User: The target is bacterial cytochrome c oxidase subunit II: MKRRAFLALLVASAAWADEPAPRVIPISARKFEFSPAELELKLGEPVVLELTTEDVHMGFDAPALGLHADILPGRVARVPFTPDKPGSFEFACDVFCGSGHEEMSGVIKVRS
The starting binder is a nanobody, numbered sequentially along its chain: EVQLVESGGGLVQAGGSLRLSCVASGILDDDNIIAWYRQPPGNERDWVATIFDSESFYADSVKGRFTVSRDNAKNTLYLQMNSLEPEDTATYYCWDTDSRIWGQGTLVTVSS

Co-folded model of the target and the binder:
């Protein structure tokens, strides 16, 4: 009786007890693009966007998702979020970074 | 409406120093993000420096020579420019990330 309970509890605990670490998604910004420029997420999937810039002060703005960050050289901007609605949501650089600034965008796709 | 007024520009010999000021309407605190930009003659505006939170960030071309600071009691951002080079010749602007409003600029000319 005592020996069977230990094995079953260990297996069950490993399967569900850990809070999953959020998926870390690195996004690199440079003049004048995000890389990657397209993300695919699942509804309810906790993520952390790790934003960096290769050259100048840049921005990240996804207003339909309520996300915003400034991206400074030598600093990683971390934006945790969990998508709560399905769809396609544009993000863009909202800090002036030069003549290609207005074309600097991407999309977050959230599937059910 | 936010208004930004730069001052302190002028003619200086290479190796010299200048301090620029940017006075903002309203109250500055550590949460405000105001950046310095410069526009060399015939070129686009380039990012120079940002103060964000309690940290300062610089373009590679000015690191070690320029220092950004602020005085919240005076609603003023400063750019201390040392070891000036002819390549630093530009109109210098401050820019508020929230309102996306530029000042009118202050001209800095560095003679060789």
């Amino acid at each position: 009786m005592k020996r069977r309970a230990f094995l079953a509890l260990l297996v069950a605990s490993a399967a569900w007890a850990d809070e999953p670490a959020p998926r870390v998604i690195p996004i690199s910004a440079r003049k004048f693009e995000f890389s990657p420029a397209e993300l695919e997420l699942k509804l309810g999937e906790p993520v952390v966007l790790e934003l960096t810039t290769e050259d100048v002060h840049m921005g990240f703005d996804a207003p339909a998702l309520g996300l915003h960050a400034d991206i400074l050289p030598g600093r990683v901007a971390r934006v945790p979020f969990t998508p709560d609605k399905p769809g396609s949501f544009e993000f863009a650089c909202d800090v002036f970074c030069g003549s290609g600034h207005e074309e600097m965008s991407g999309v977050i796709k959230v599937r059910s | 409406e936010v208004q930004l007024v730069e001052s302190g520009g002028g003619l200086v010999q290479a190796g010299g120093s200048l301090r620029l000021s940017c006075v903002a309407s309203g109250i500055l605190d550590d949460d405000n993000i105001i950046a310095w930009y410069r526009q060399p003659p015939g070129n686009e505006r380039d990012w120079v420096a940002t103060i964000f939170d309690s940290e300062s960030f610089y373009a590679d071309s000015v690191k070690g020579r320029f220092t950004v600071s602020r005085d919240n009691a005076k609603n003023t951002l400063y750019l201390q420019m040392n070891s000036l080079e002819p390549e630093d010749t530009a109109t210098y602007y401050c820019w508020d990330t929230d309102s996306r409003i530029w000042g009118q600029g202050t001209l800095v000319t560095v003679s060789s």
The structures are models, so every effect on binding is a prediction rather than a measurement.

With glutamine in place of the binder's Thr50, is weaker binding predicted than for the starting template?

Expert: Yes, much weaker binding is predicted. Thr50, in CDR2, hydrogen-bonds to the target's His57 and nestles against that residue and Leu72. The mutant yields no reliable pose, perhaps because glutamine is too long for the space.

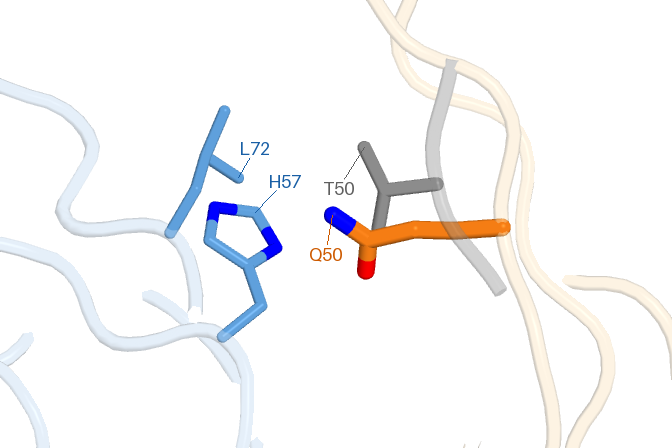
Glutamine in place of Thr50 near His57 and Leu72, with the old side chain gray, the new one orange and target residues blue. Only one of the repeated predictions is pictured each time, with dashes for its possible hydrogen bonds; the text follows the consensus of the predictions, so the two can differ.

User: Is the mutant with isoleucine in place of Asp29 predicted to be a poorer binder?

Expert: No, it is predicted to be a better one, and it becomes the template. Neither residue at this CDR1 position touches the target consistently. The binder's Phe52 gains contact with the target's Asp70, but any link to the swap is indirect.

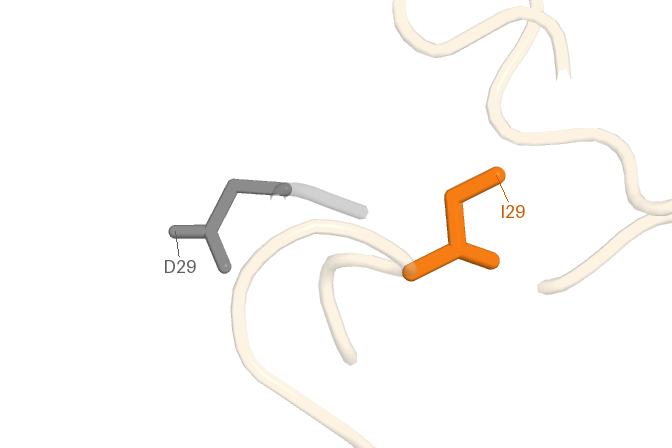
Isoleucine in place of Asp29, the old binder overlaid on the new pose, with no target residue near enough to draw.

User: Claim: leucine in place of Phe57 improves predicted binding. Agree or disagree?

Expert: Disagree; it is predicted to bind far worse. The CDR2 ring lies against the target's Leu72 and Arg75, and with leucine the model finds no convincing pose. A flat aromatic face may suit that surface in a way a branched chain cannot.

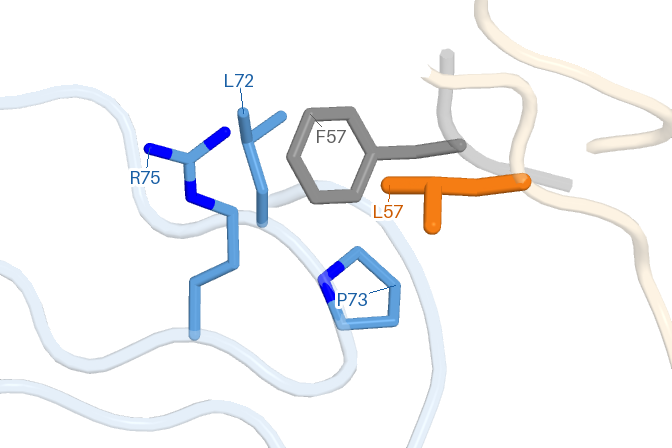
Leucine in place of Phe57, beside the target's Leu72, Pro73 and Arg75.

User: Would weaker binding be expected with leucine in place of Phe52?

Expert: No, comparable binding is expected, and the template stays. In this CDR2 position, leucine keeps the contacts with the target's Leu72 and Arg75 and gives up only Asp70. The ring seems dispensable here.

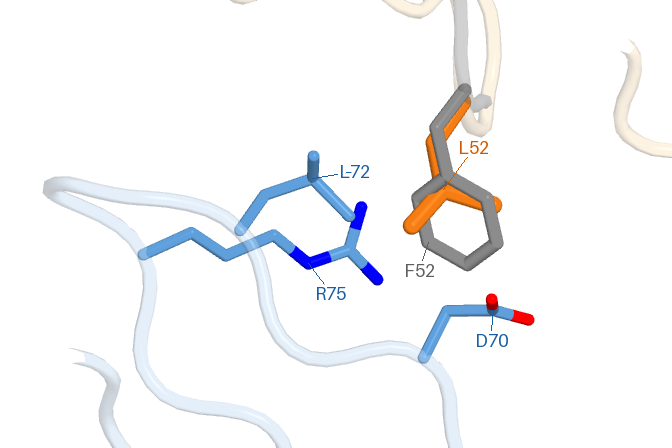
Leucine in place of Phe52, with the target's Asp70, Leu72 and Arg75.

User: Does valine in place of Asp53 make a poorer binder in the models?

Expert: Yes, it is modelled as a far poorer one. Asp53, in CDR2, forms a salt bridge with the target's Arg75, whereas valine makes no lasting contact. The binder's Glu55 picks up a bridge to Arg75, apparently without compensating, and Phe52 loses touch with Asp70.

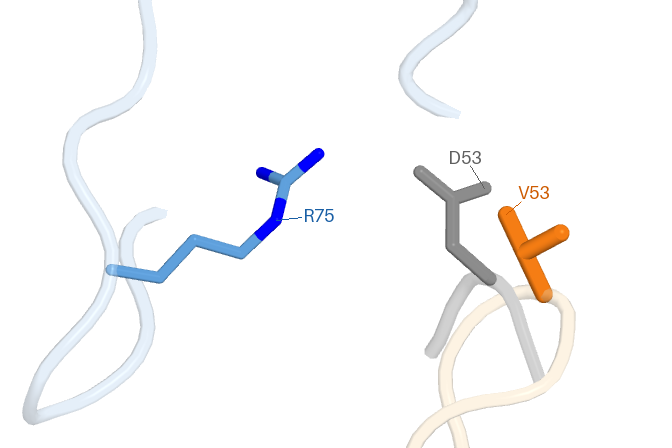
Valine in place of Asp53, near the target's Arg75.

User: Claim: tryptophan in place of Asp53 gives a better predicted binder. Agree or disagree?

Expert: Disagree; the prediction is worse, though less so than with valine. Tryptophan reaches the target's Phe6, outside the main site, but cannot form the bridge to Arg75. Both swaps suggest that the negative charge is useful in this template.

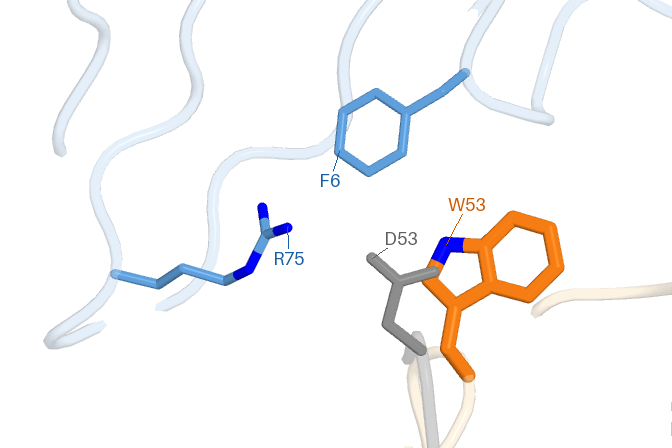
Tryptophan in place of Asp53, with the target's Phe6 and Arg75.

User: Take aspartate in place of Phe57, proline in place of Trp95 and aspartate in place of Thr97. Is weaker binding predicted?

Expert: Yes, far weaker binding is predicted, with no trustworthy pose. Besides the ring at 57, the binder loses Trp95 in CDR3, which rests on the target's Val95 and Phe96. Thr97, also in CDR3, only grazes the target's His57, Asp94 and Val95, and an acid there might repel Asp94. No single swap can be assigned the blame.

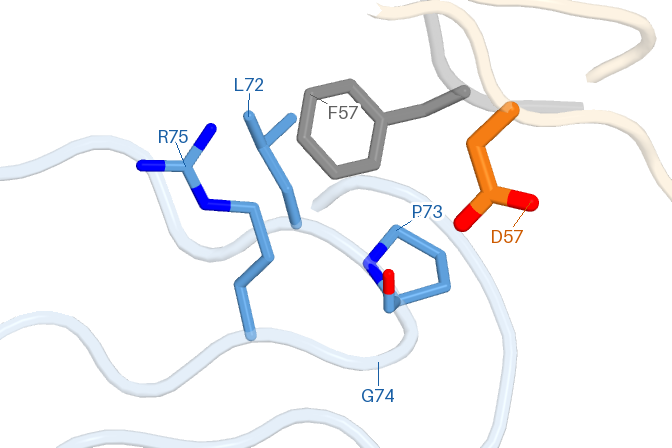
Aspartate in place of Phe57, near the target's Leu72, Pro73, Gly74 and Arg75.

User: Is the mutant with glutamine in place of Phe52 computed to be a poorer binder?

Expert: Yes, a poorer binder is predicted. Glutamine hydrogen-bonds to the target's Arg75 but gives up the ring's contacts with Asp70 and Leu72. The salt bridge to Arg75 also passes from the binder's Asp53 to Glu55. A neutral hydrogen bond seemingly does not replace the packing that leucine largely preserved.

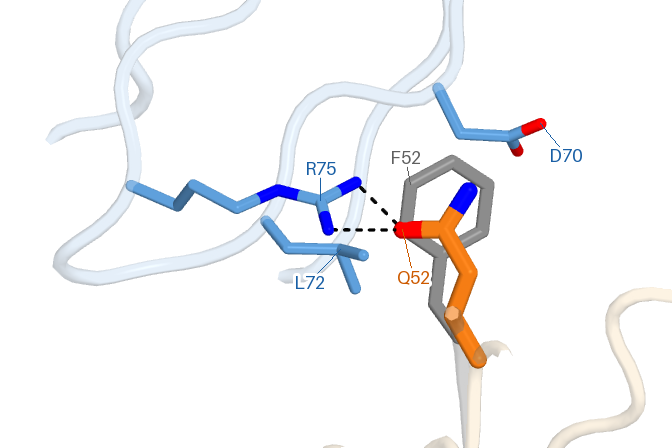
Glutamine in place of Phe52, with the target's Asp70, Leu72 and Arg75.

User: Claim: arginine in place of Thr97 strengthens predicted binding. Agree or disagree?

Expert: Agree, it is predicted to bind better and becomes the template. Where threonine merely brushed the target, arginine forms salt bridges with Asp70 and Asp94, hydrogen-bonds to the Asp94 backbone and lies along Asp70 and Val95. Its length and charge appear to suit this acidic pair. Meanwhile the binder's Arg45 replaces Tyr37 and Trp102 against the target's Phe96, and Phe52 loses its Asp70 contact.

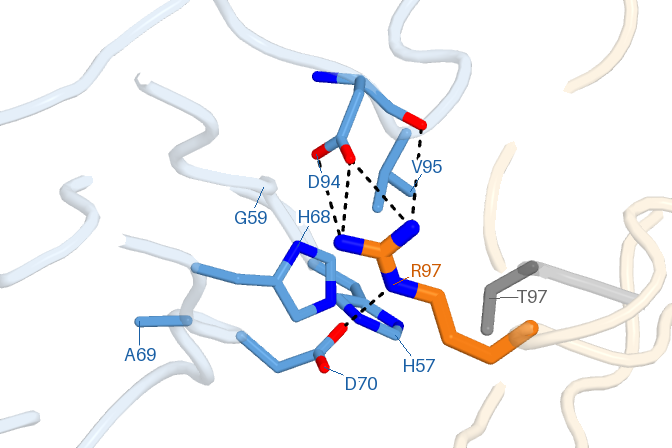
Arginine in place of Thr97, among target residues including His57, Asp70, Asp94 and Val95.

User: Would weaker binding be expected with isoleucine in place of Phe57, isoleucine in place of Trp95 and threonine in place of Arg97?

Expert: Yes, much weaker binding is expected, and no dependable pose emerges. The mutant removes the ring covering the target's Leu72 and Arg75, the ring against its Val95, and the charge bridging its two aspartates. Their separate costs cannot be told apart.

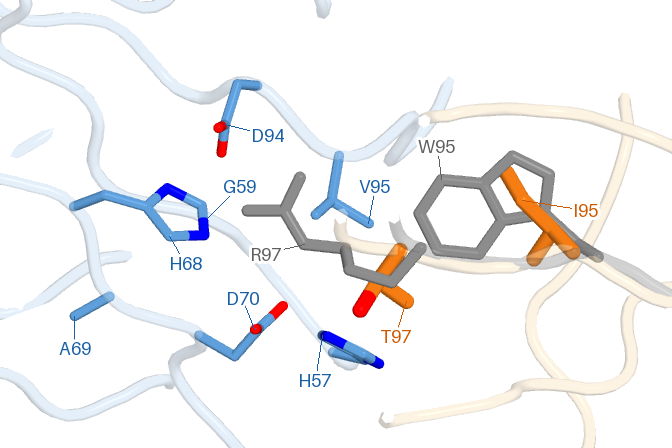
Threonine in place of Arg97 and isoleucine in place of Trp95, near the target's Asp70, Asp94 and Val95.

User: Is lysine in place of Phe57 expected to make a poorer binder?

Expert: Yes, a far poorer one is expected. Lysine still touches the target's Leu72 and Arg75, so the contacts alone do not explain the drop. It probably misses the ring's broad face, as leucine did, and it also brings positive charge close to Arg75.

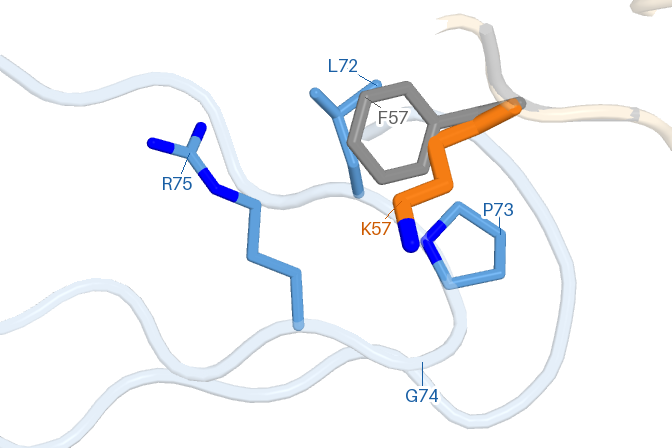
Lysine in place of Phe57, beside the target's Leu72, Pro73, Gly74 and Arg75.

User: Claim: glutamine in place of Arg97 is better in the predictions. Agree or disagree?

Expert: Disagree; predicted binding is far worse. Glutamine hydrogen-bonds to the target's His68 and Asp70 and still meets Val95, but both salt bridges and the backbone bond vanish, as does the bridge from the binder's Arg100 to Asp94. The return of Tyr37 and Trp102 to the target's Phe96 does not make up for this, suggesting that charge matters at 97.

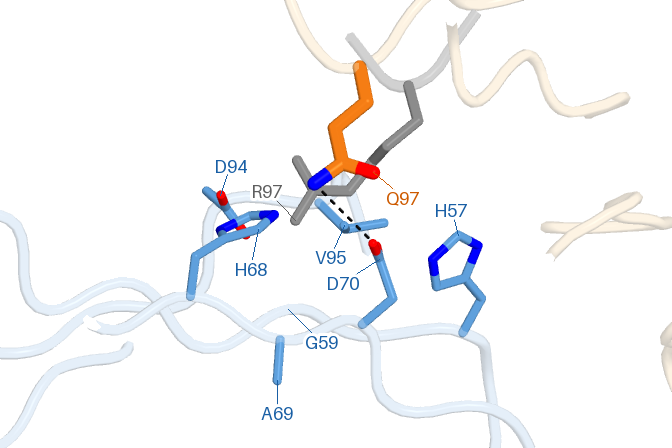
Glutamine in place of Arg97, among target residues including His68, Asp70, Asp94 and Val95.

User: Consider arginine in place of Asn32, aspartate in place of Phe52 and aspartate in place of Ser54. Is weaker binding predicted?

Expert: No; better binding is predicted, and all three enter the template. Asp52 trades the ring's contacts with the target's Leu72 and Arg75 for a salt bridge to Arg75, which neutral glutamine could not form. Positions 32 in CDR1 and 54 in CDR2 have no stable target contact before or after, and the binder's Arg45 leaves Phe96. The bridge is a plausible contributor, but the gain belongs to the set.

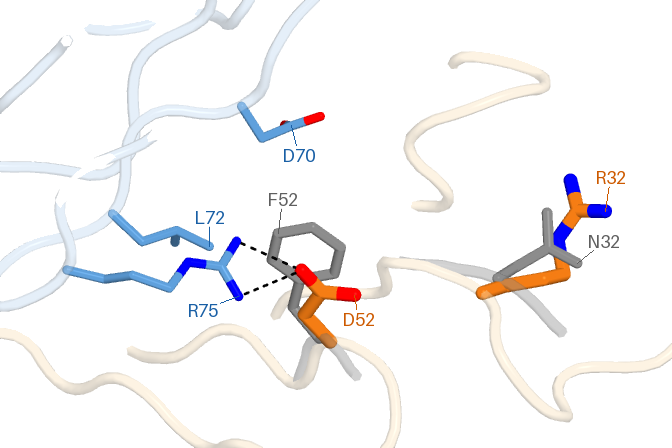
Aspartate in place of Phe52 and arginine in place of Asn32, with the target's Asp70, Leu72 and Arg75.

User: With serine in place of Thr50, arginine in place of Asp52 and tyrosine in place of Phe57, is the mutant a poorer predicted binder?

Expert: Yes, it is computed to be a poorer one. Serine keeps the hydrogen bond to the target's His57 but loses threonine's snug fit against His57 and Leu72. Arg52 touches Leu72, yet turns the salt bridge with Arg75 into a meeting of like charges. Tyrosine retains the ring's contacts and adds a hydrogen bond to Arg75, so it may be harmless, though the effects are not separated.

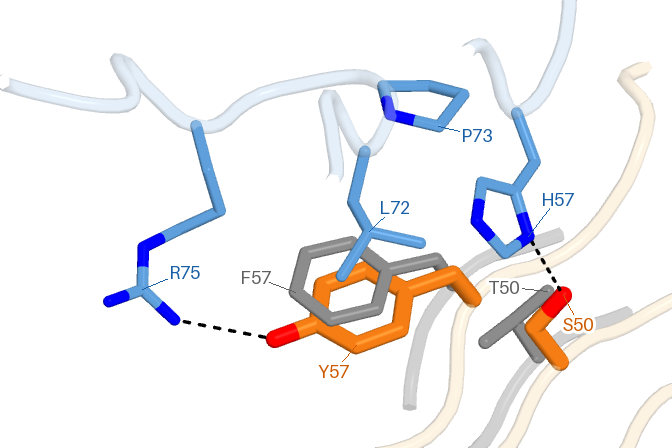
Tyrosine in place of Phe57 and serine in place of Thr50, with the target's His57, Leu72, Pro73 and Arg75.

User: Claim: glutamate in place of Asp30, threonine in place of Ser56 and lysine in place of Arg100 together improve predicted binding. Agree or disagree?

Expert: Disagree; the prediction is about equal, so the template stands. Positions 30 in CDR1 and 56 in CDR2 make no regular contact either way. In CDR3, lysine preserves the salt bridge to the target's Asp94 and leans against it. The binder's Arg97 loses its backbone bond to Asp94, while Arg45 regains the target's Phe96.

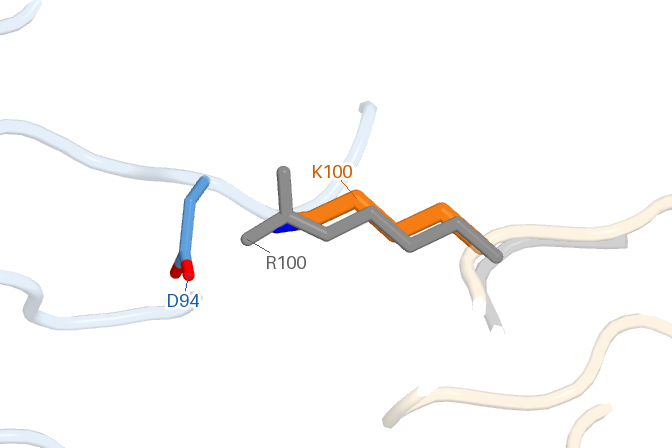
Lysine in place of Arg100, next to the target's Asp94.

User: Would weaker binding be expected with valine in place of Thr50?

Expert: Yes, far weaker binding is expected. Valine is about threonine's size but has no hydroxyl, so the hydrogen bond to the target's His57 goes, and it only skims His57 and Leu72. Together with the glutamine mutant, this suggests a need for both small size and a hydroxyl.

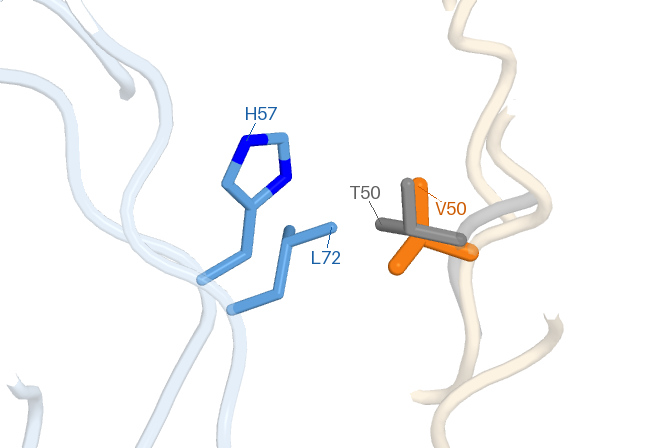
Valine in place of Thr50, beside the target's His57 and Leu72.

User: Which design comes out best overall?

Expert: The template carrying Ile29, Arg32, Asp52, Asp54 and Arg97. It is predicted to bind far better than the start, with a confidently modelled interface.
Its sequence is: EVQLVESGGGLVQAGGSLRLSCVASGILIDDRIIAWYRQPPGNERDWVATIDDDESFYADSVKGRFTVSRDNAKNTLYLQMNSLEPEDTATYYCWDRDSRIWGQGTLVTVSS

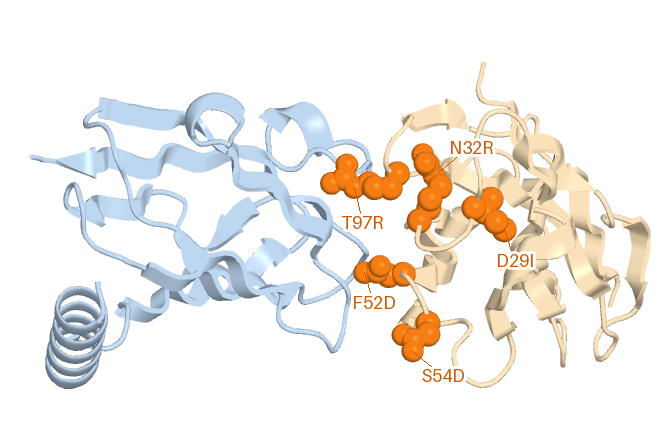
The whole final complex, with the target pale blue, the binder pale orange and side chains that differ from the start as orange spheres.

User: What does this target want from a binder?

Expert: The predictions favor complementary charge at two patches. The target's Asp70 and Asp94 call for arginine at binder position 97, supported by arginine or lysine at 100. Its Arg75 calls for acids in CDR2: Asp52 and Glu55 form the bridges in the final model, and Asp53 appeared to matter earlier.

They also favor threonine at binder position 50, bonded to the target's His57, and an aromatic ring at binder position 57, covering Leu72 and Arg75. Other contacts, never varied singly, come from the binder's Ile33 against Asp70, Glu44 at Gly98 and Ser99, Trp47 against Val56, His57 and Pro73, and Trp95 against Val95.

The predictions argue against losing the binder's ring at 57, lengthening residue 50 or removing its hydroxyl, neutralizing 97, and putting hydrophobic residues at 53. Positive charge beside the target's Arg75 also looks unfavorable, although it is never isolated from other changes.